# Designing a minibinder for an SMI1/KNR4 family protein

The target is an SMI1/KNR4 family protein from Bacteroidota, or possibly one domain of it.

Target sequence: MKKLSSNNLDLLPNPIQLKSLCQSIAVLEAIISPEWQYRYYSYNKNWAKGEEFCQMRNGSGDEILILFGKTGTVINGFAHESSFQDKDLITKNLAKEFHPFIFGEPVASIGTTFCIWTIEENKKWTNNKKALKQENFCDGSEEFLELLDGKPETFHEWAEDYYDLENLSLDIVKQIYSHTPITRKTVKQLNPTLKSFKQLKEDLEEIGYAYKL

Starting binder: SEEFEAAVRAQMEDFQLNEDWILRQMAKKRASGSAKSVRRLAKLQKRYGKLLRGRAKYLKRVAEAQ

Folding the sequences together gives this model.
């Protein structure tokens, strides 16, 4: 079986689907893990005018940072155990519109082991193929893009282990993957101990996800 | 710089919060003993090792930047 990675970008959802997927994952995690510091994915629809931002943090120093811009989308990944970290080579031929994001903060301080982008005209995901041919290539993309396959079953299995959950409802995960609006019933089924609907409403508005709380 | 020092402080706090959480979960799984808990303990141990290595590499990069 081929796995989603820097060497197999055809399995990565297109920018529209990826945005919807990132929002769904961020919503699930905002309910499951109300303290943002412990969340794996988070999403900010209001990052800047016409720009939206998705971030993964695993608490171990690895990160993914995604800019959904007006003219295209760029993914920056940093895997601290990667054997290859030549950012100049990894970002060679990066479209100029993404340079402020990739070479500015917070990306510059975090680092880059893989970089994947698409421009509006192309719509296909691309990277610098020359970086992929380096000896002992391992950029962490296979591990850290795994959750972005668009399959609710992938999140469900991962989240039970990551958050130490019992009996996470796959049906509810599927509903959120389909962007069904969040209700109090949905919240209680996902996290019966959640107390603050005020904070959750703020999180859902930041993510840009519909709710009836 | 002040921005650099603040970023280092924030990252170190993040490592500490995640280490504390992982250690609490490992203690919980060790006490349980079920087959599921043994499997999750093994995954937590791997995750803890990754955190320790990530923190060590981060501190090396901080030292090199000074």

All structures and binding outcomes here are computer predictions, not measurements.

## Helix 2 beside the target's His80

The first design, G54L, is predicted to destabilize the complex severely relative to the starting binder, which serves as the template until a design outranks it. In the binder's helix 2, Gly54 makes a backbone hydrogen bond to the target's His80. Leucine instead presses against His80 and Gly61, while the binder's Phe15 loses its contacts with target Ser60 and Gly61. The added bulk probably crowds Phe15 off this loop.

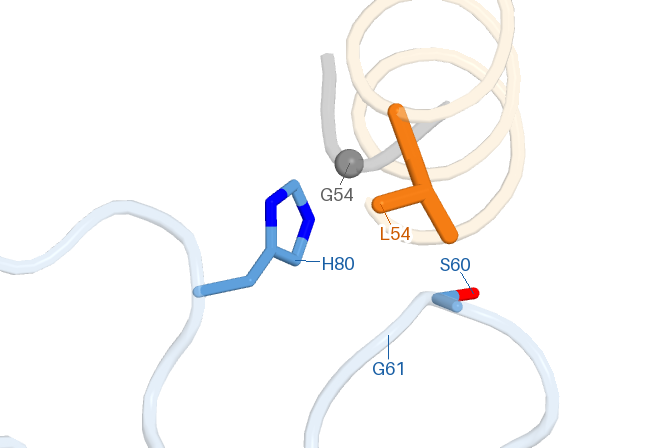
G54L with target Ser60, Gly61 and His80, showing the old side chain in gray, the new one in orange and target residues in blue. Here and below, any dashes link polar atoms that lie close in one sampled model; the description keeps to bonds found in a majority of the models.

G54H ranks lower than the template. Histidine lies against the target's Ser60, Gly61 and His80, and binder Phe15 again loses Ser60 and Gly61. A polar ring seems to compete for the same space as leucine.

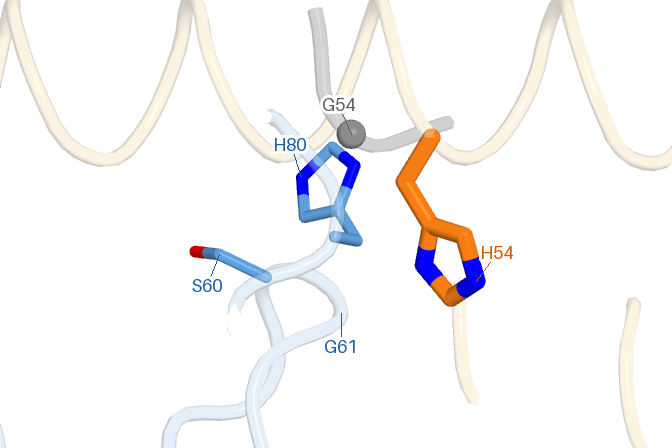
G54H with target Ser60, Gly61 and His80.

The calculation favors K50R, which becomes the template. Lys50, in helix 2, forms salt bridges with the target's Asp62 and Glu143 and a backbone hydrogen bond to His80. Arginine keeps these, adds a salt bridge to Glu81 and rests against Phe144. Its broad, flat guanidinium group plausibly suits a site offering both carboxylates and an aromatic ring.

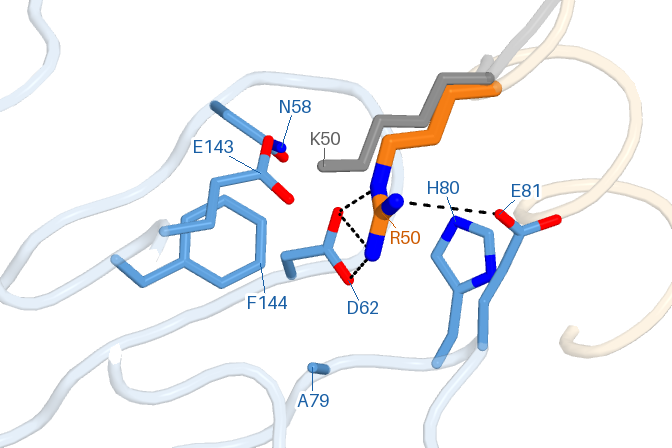
K50R with target Asn58, Asp62, Ala79, His80, Glu81, Glu143 and Phe144.

With R61E, predicted binding is weaker. Arg61, near the end of helix 2, only grazes the target's Phe78, Ser109 and Ile110. Glutamate makes no lasting contact, and binder Lys57 loses its salt bridge to target Glu81. Negative charge may be unwelcome here, though such light contacts explain little.

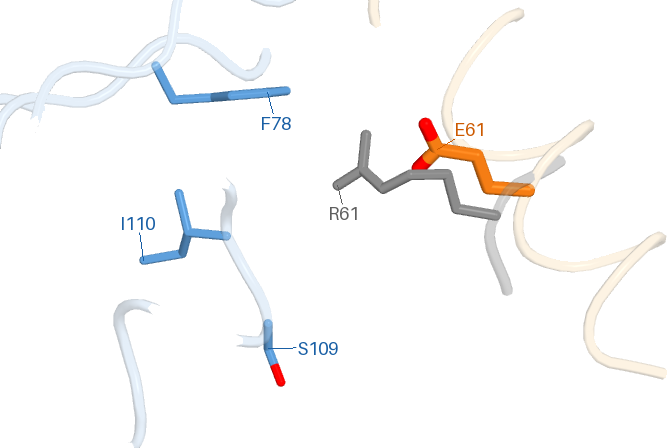
R61E with target Phe78, Ser109 and Ile110.

## The two ends of helix 1

F15I ranks far lower. The binder's Phe15 covers target Gly59, Ser60 and Gly61, whereas isoleucine only brushes Gly59. A glycine-rich loop exposes its backbone, which a flat ring can likely cover better than a shorter, branched side chain.

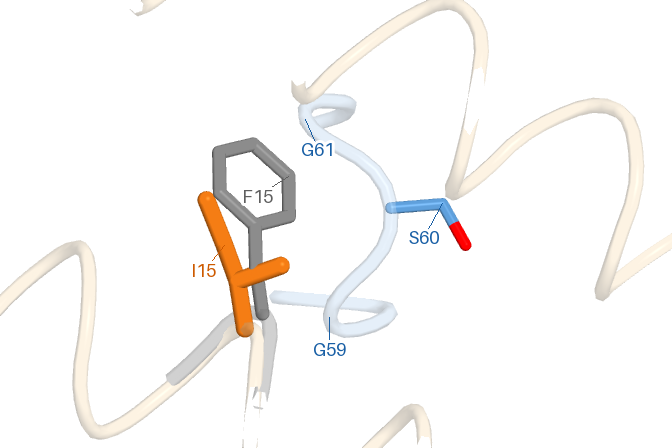
F15I with target Gly59, Ser60 and Gly61.

K28P leaves the ranking about the same, and the template stays. The binder loses the salt bridge from Lys28 to target Asp164, and proline offers nothing in its place. The bridge may be dispensable because neighboring Lys29 pairs with the same aspartate.

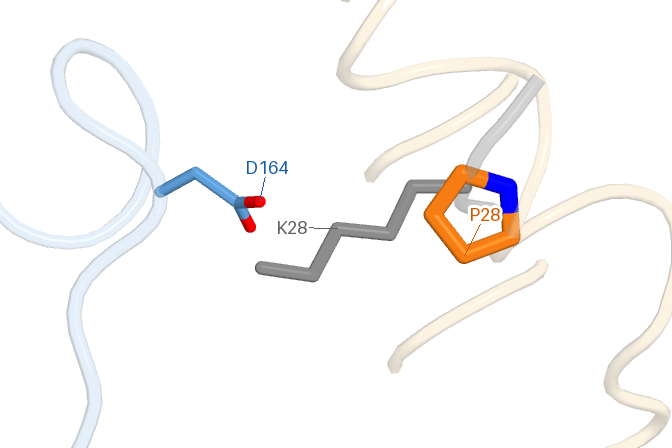
K28P with target Asp164.

## Charged positions along helix 2

R50E is disfavored by the calculation. Glutamate keeps the backbone hydrogen bond to the target's His80 but gives up arginine's salt bridges to Asp62, Glu81 and Glu143 and its contact with Phe144. It also brings a negative charge close to Glu143, so repulsion probably adds to the loss.

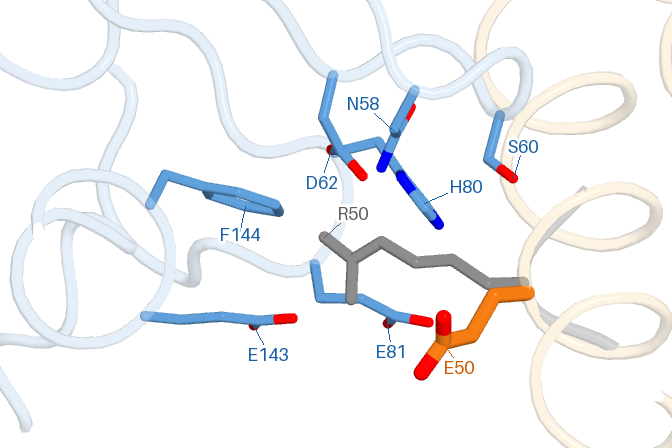
R50E with target Asn58, Ser60, Asp62, His80, Glu81, Glu143 and Phe144.

K43E is predicted to destabilize the complex. Binder Lys43 lies along target Asp161 and forms a salt bridge with it, while glutamate finds no stable partner. This acidic stretch of the target appears to prefer a positive charge opposite it.

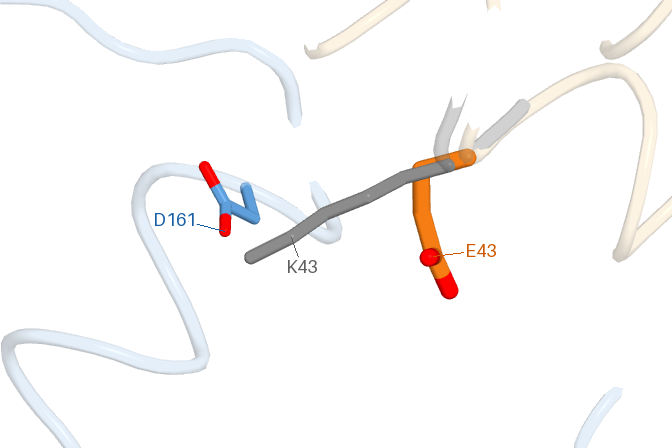
K43E with target Asp161.

R61Q ranks lower. Glutamine loses arginine's light touch on the target's Phe78, Ser109 and Ile110, and the bridge from binder Lys57 to target Glu81 disappears. Since glutamine is neutral, added negative charge cannot account for both this result and that of R61E.

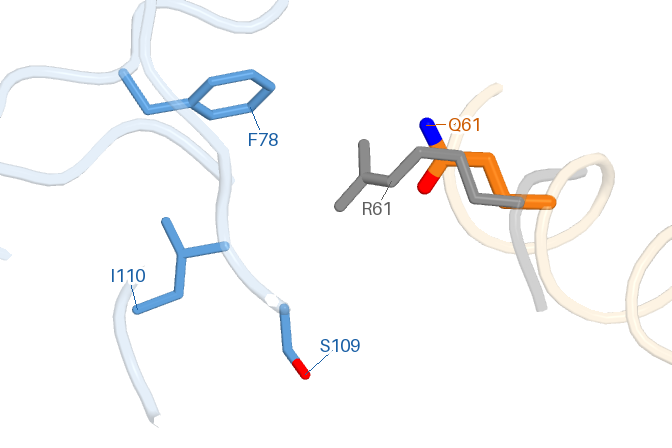
R61Q with target Phe78, Ser109 and Ile110.

## Around the target's Asp164 and Ser60

Predicted binding is stronger with Q25L, which joins K50R in the template. Gln25, in helix 1, hardly reaches the target's Asp164, but leucine settles against it. Binder Lys29 also gains close contact with Asp164, and Trp21 with target Tyr162. A nonpolar, helix-friendly side chain may tighten this whole patch, even beside a charged residue.

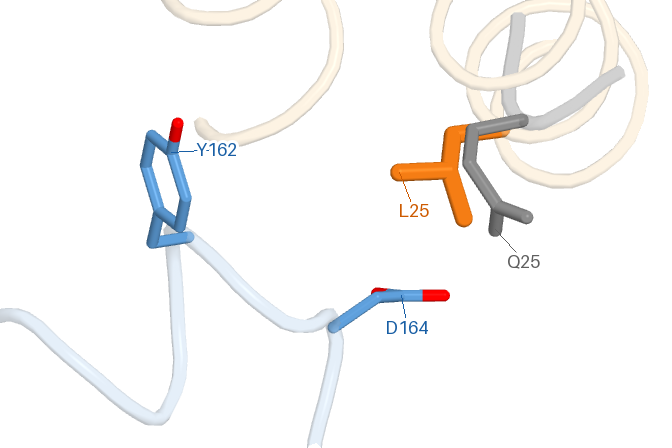
Q25L with target Tyr162 and Asp164.

L51H makes no clear difference to the ranking and is not kept. Like leucine, histidine at this helix 2 position rests on target Ser60, and it adds hydrogen bonds to Ser60 and the backbone of Gly59. Binder Asn18 also gains hydrogen bonds to that loop. These may merely repay the cost of taking polar groups out of water.

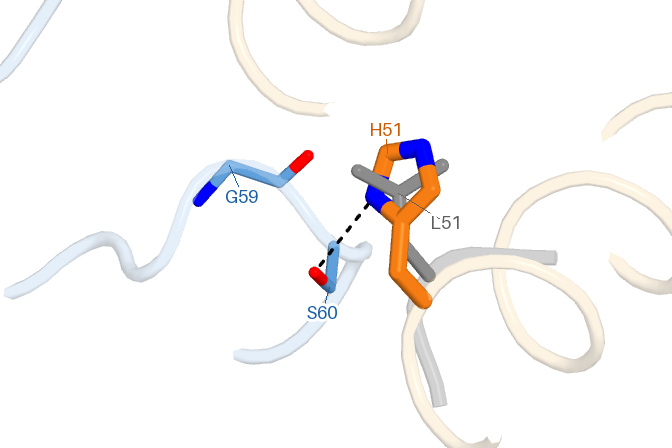
L51H with target Gly59 and Ser60.

The calculation disfavors R40Y. From helix 2, Arg40 forms salt bridges with the target's Asp161, Asp164 and Glu166 and hydrogen bonds to the backbone of Glu160 and Leu165. Tyrosine only leans on Asp161, and binder Lys36 loses its bridge to Glu166. An uncharged ring seems a poor match for this cluster of oxygen atoms.

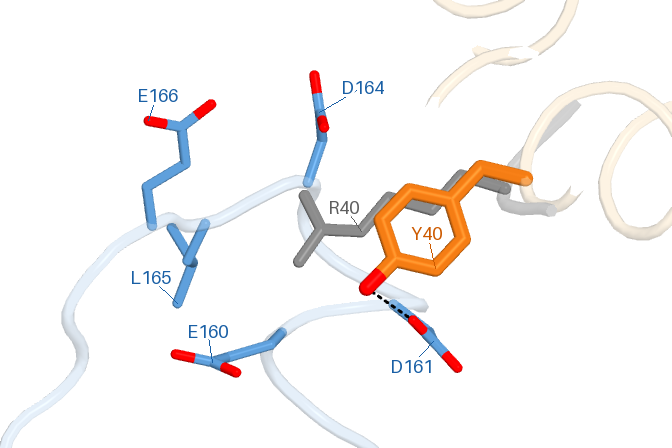
R40Y with target Glu160, Asp161, Asp164, Leu165 and Glu166.

## The His80 loop

K57H ranks about level with the template, which is retained. Binder Lys57 lies against target His80, hydrogen bonds to it and forms a salt bridge with Glu81. Histidine keeps only the nonspecific contact with His80, suggesting that the polar interactions here contribute little.

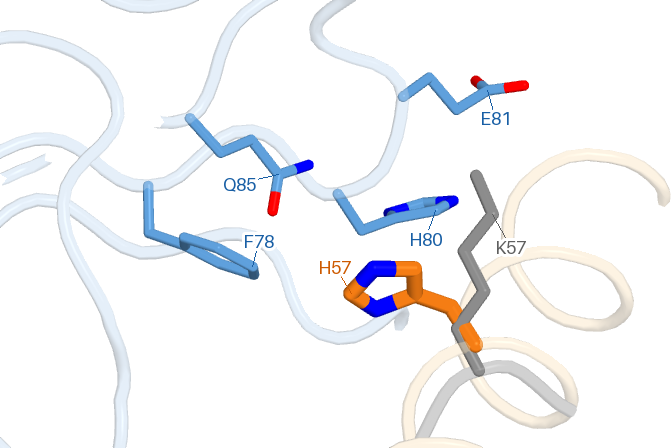
K57H with target Phe78, His80, Glu81 and Gln85.

With G54Q, predicted binding is much weaker. Glycine now only skims the target's Ser60 and His80, whereas glutamine presses on both and on Gly61, and hydrogen bonds to His80. As with leucine and histidine, binder Phe15 loses Ser60 and Gly61, which apparently outweighs the new bond.

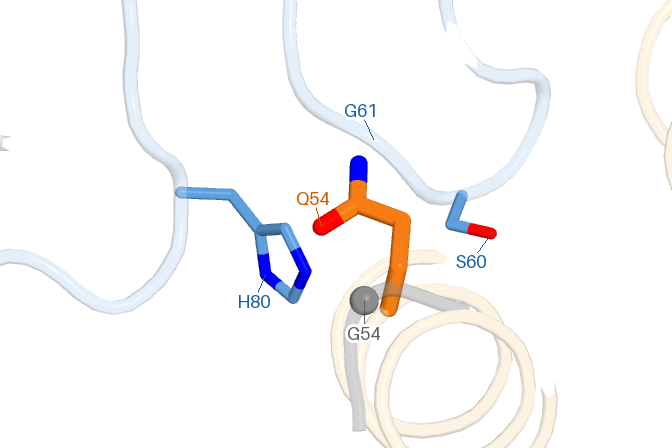
G54Q with target Ser60, Gly61 and His80.

G54N is neither favored nor disfavored, so glycine stays. Asparagine touches the target's His80 and hydrogen bonds to Asp62 and the backbone of Ser60, although binder Arg50 loses its bridge to Asp62. Shorter than glutamine, it stays off target Gly61 and leaves Phe15's contacts intact, which likely explains why it is tolerated.

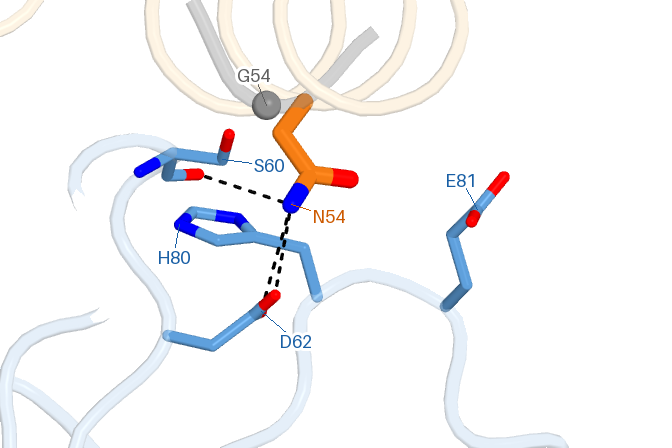
G54N with target Ser60, Asp62, His80 and Glu81.

## Near the target's Tyr38, Ser109 and Gly61

R24V has little effect on predicted binding and is not carried forward. Arg24, in helix 1, makes only glancing contact with target Tyr38, and valine makes none that persists. There seems to be little to lose here.

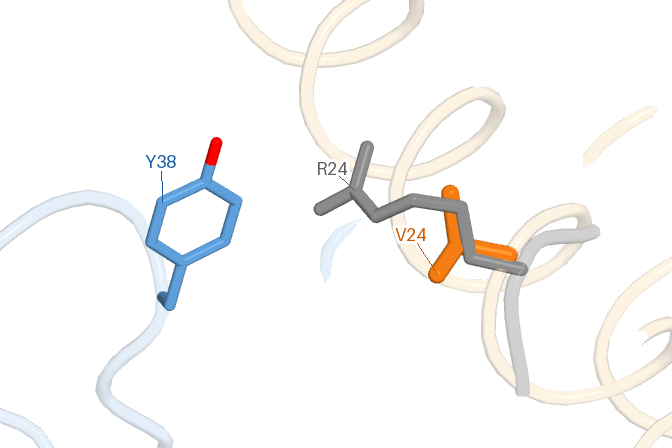
R24V with target Tyr38.

The ranking hardly moves with R61W, and the template is unchanged. In this template, binder Arg61 hydrogen bonds to the backbone of the target's Ser109 and Ile110; tryptophan lies against Ser109 instead. Lys57 loses its bridge to target Glu81 here too, so that loss is unlikely to explain R61E and R61Q. What may matter is a side chain large enough to reach the target.

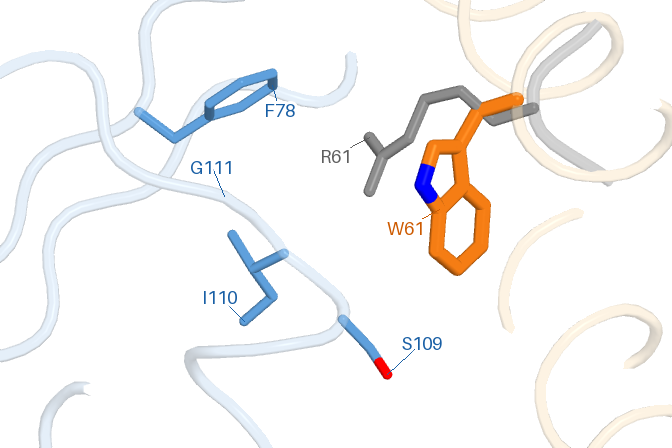
R61W with target Phe78, Ser109, Ile110 and Gly111.

F15V is predicted to destabilize the complex. Valine gives up the ring's contacts with target Ser60 and Gly61 and scarcely reaches Gly59. As with isoleucine, binder Arg50 also loses contact with target Phe144, so being hydrophobic does not appear to be enough at position 15.

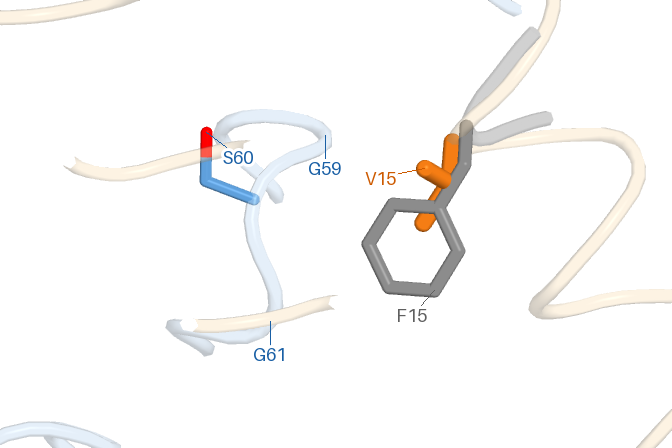
F15V with target Gly59, Ser60 and Gly61.

## The interface as a whole

The best design carries Q25L/K50R. It ranks higher than the starting binder, and its interface is predicted with confidence.

Final binder: SEEFEAAVRAQMEDFQLNEDWILRLMAKKRASGSAKSVRRLAKLQKRYGRLLRGRAKYLKRVAEAQ

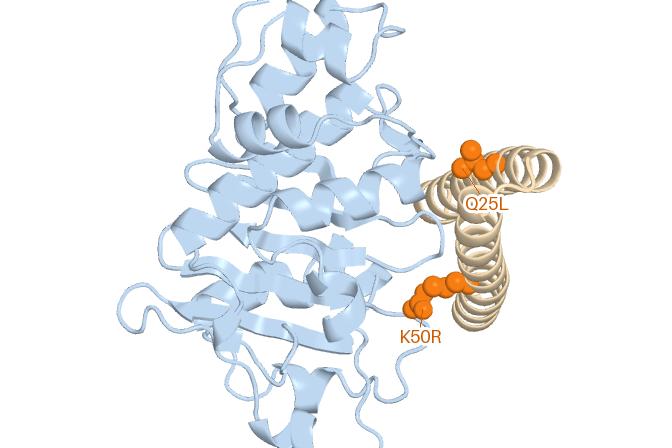
The final complex, with the target in pale blue, the binder in pale orange and the side chains that differ from the start as orange spheres.

The predictions favor positive charge along the binder's helix 2, facing the target's acidic patches. Arg40 and Lys43 serve the stretch from Asp161 to Glu166, and arginine is preferred to lysine at position 50, among Asp62, Glu143 and Phe144. On helix 1, they favor the flat ring of Phe15 over the target's Ser60 and Gly61, and leucine at position 25 against Asp164. Binder Trp21 also contacts target tyrosines, but no design tests it.

Binder position 54 does best with glycine or asparagine, which leave Phe15 in place, and position 61 with a large side chain, arginine or tryptophan. Positions 24, 28, 51 and 57 each tolerate the change tried, without gain. The calculation disfavors glutamate at 43, 50 or 61, glutamine at 61, tyrosine at 40, isoleucine or valine at 15, and any side chain at 54 that adds contacts at Phe15's expense.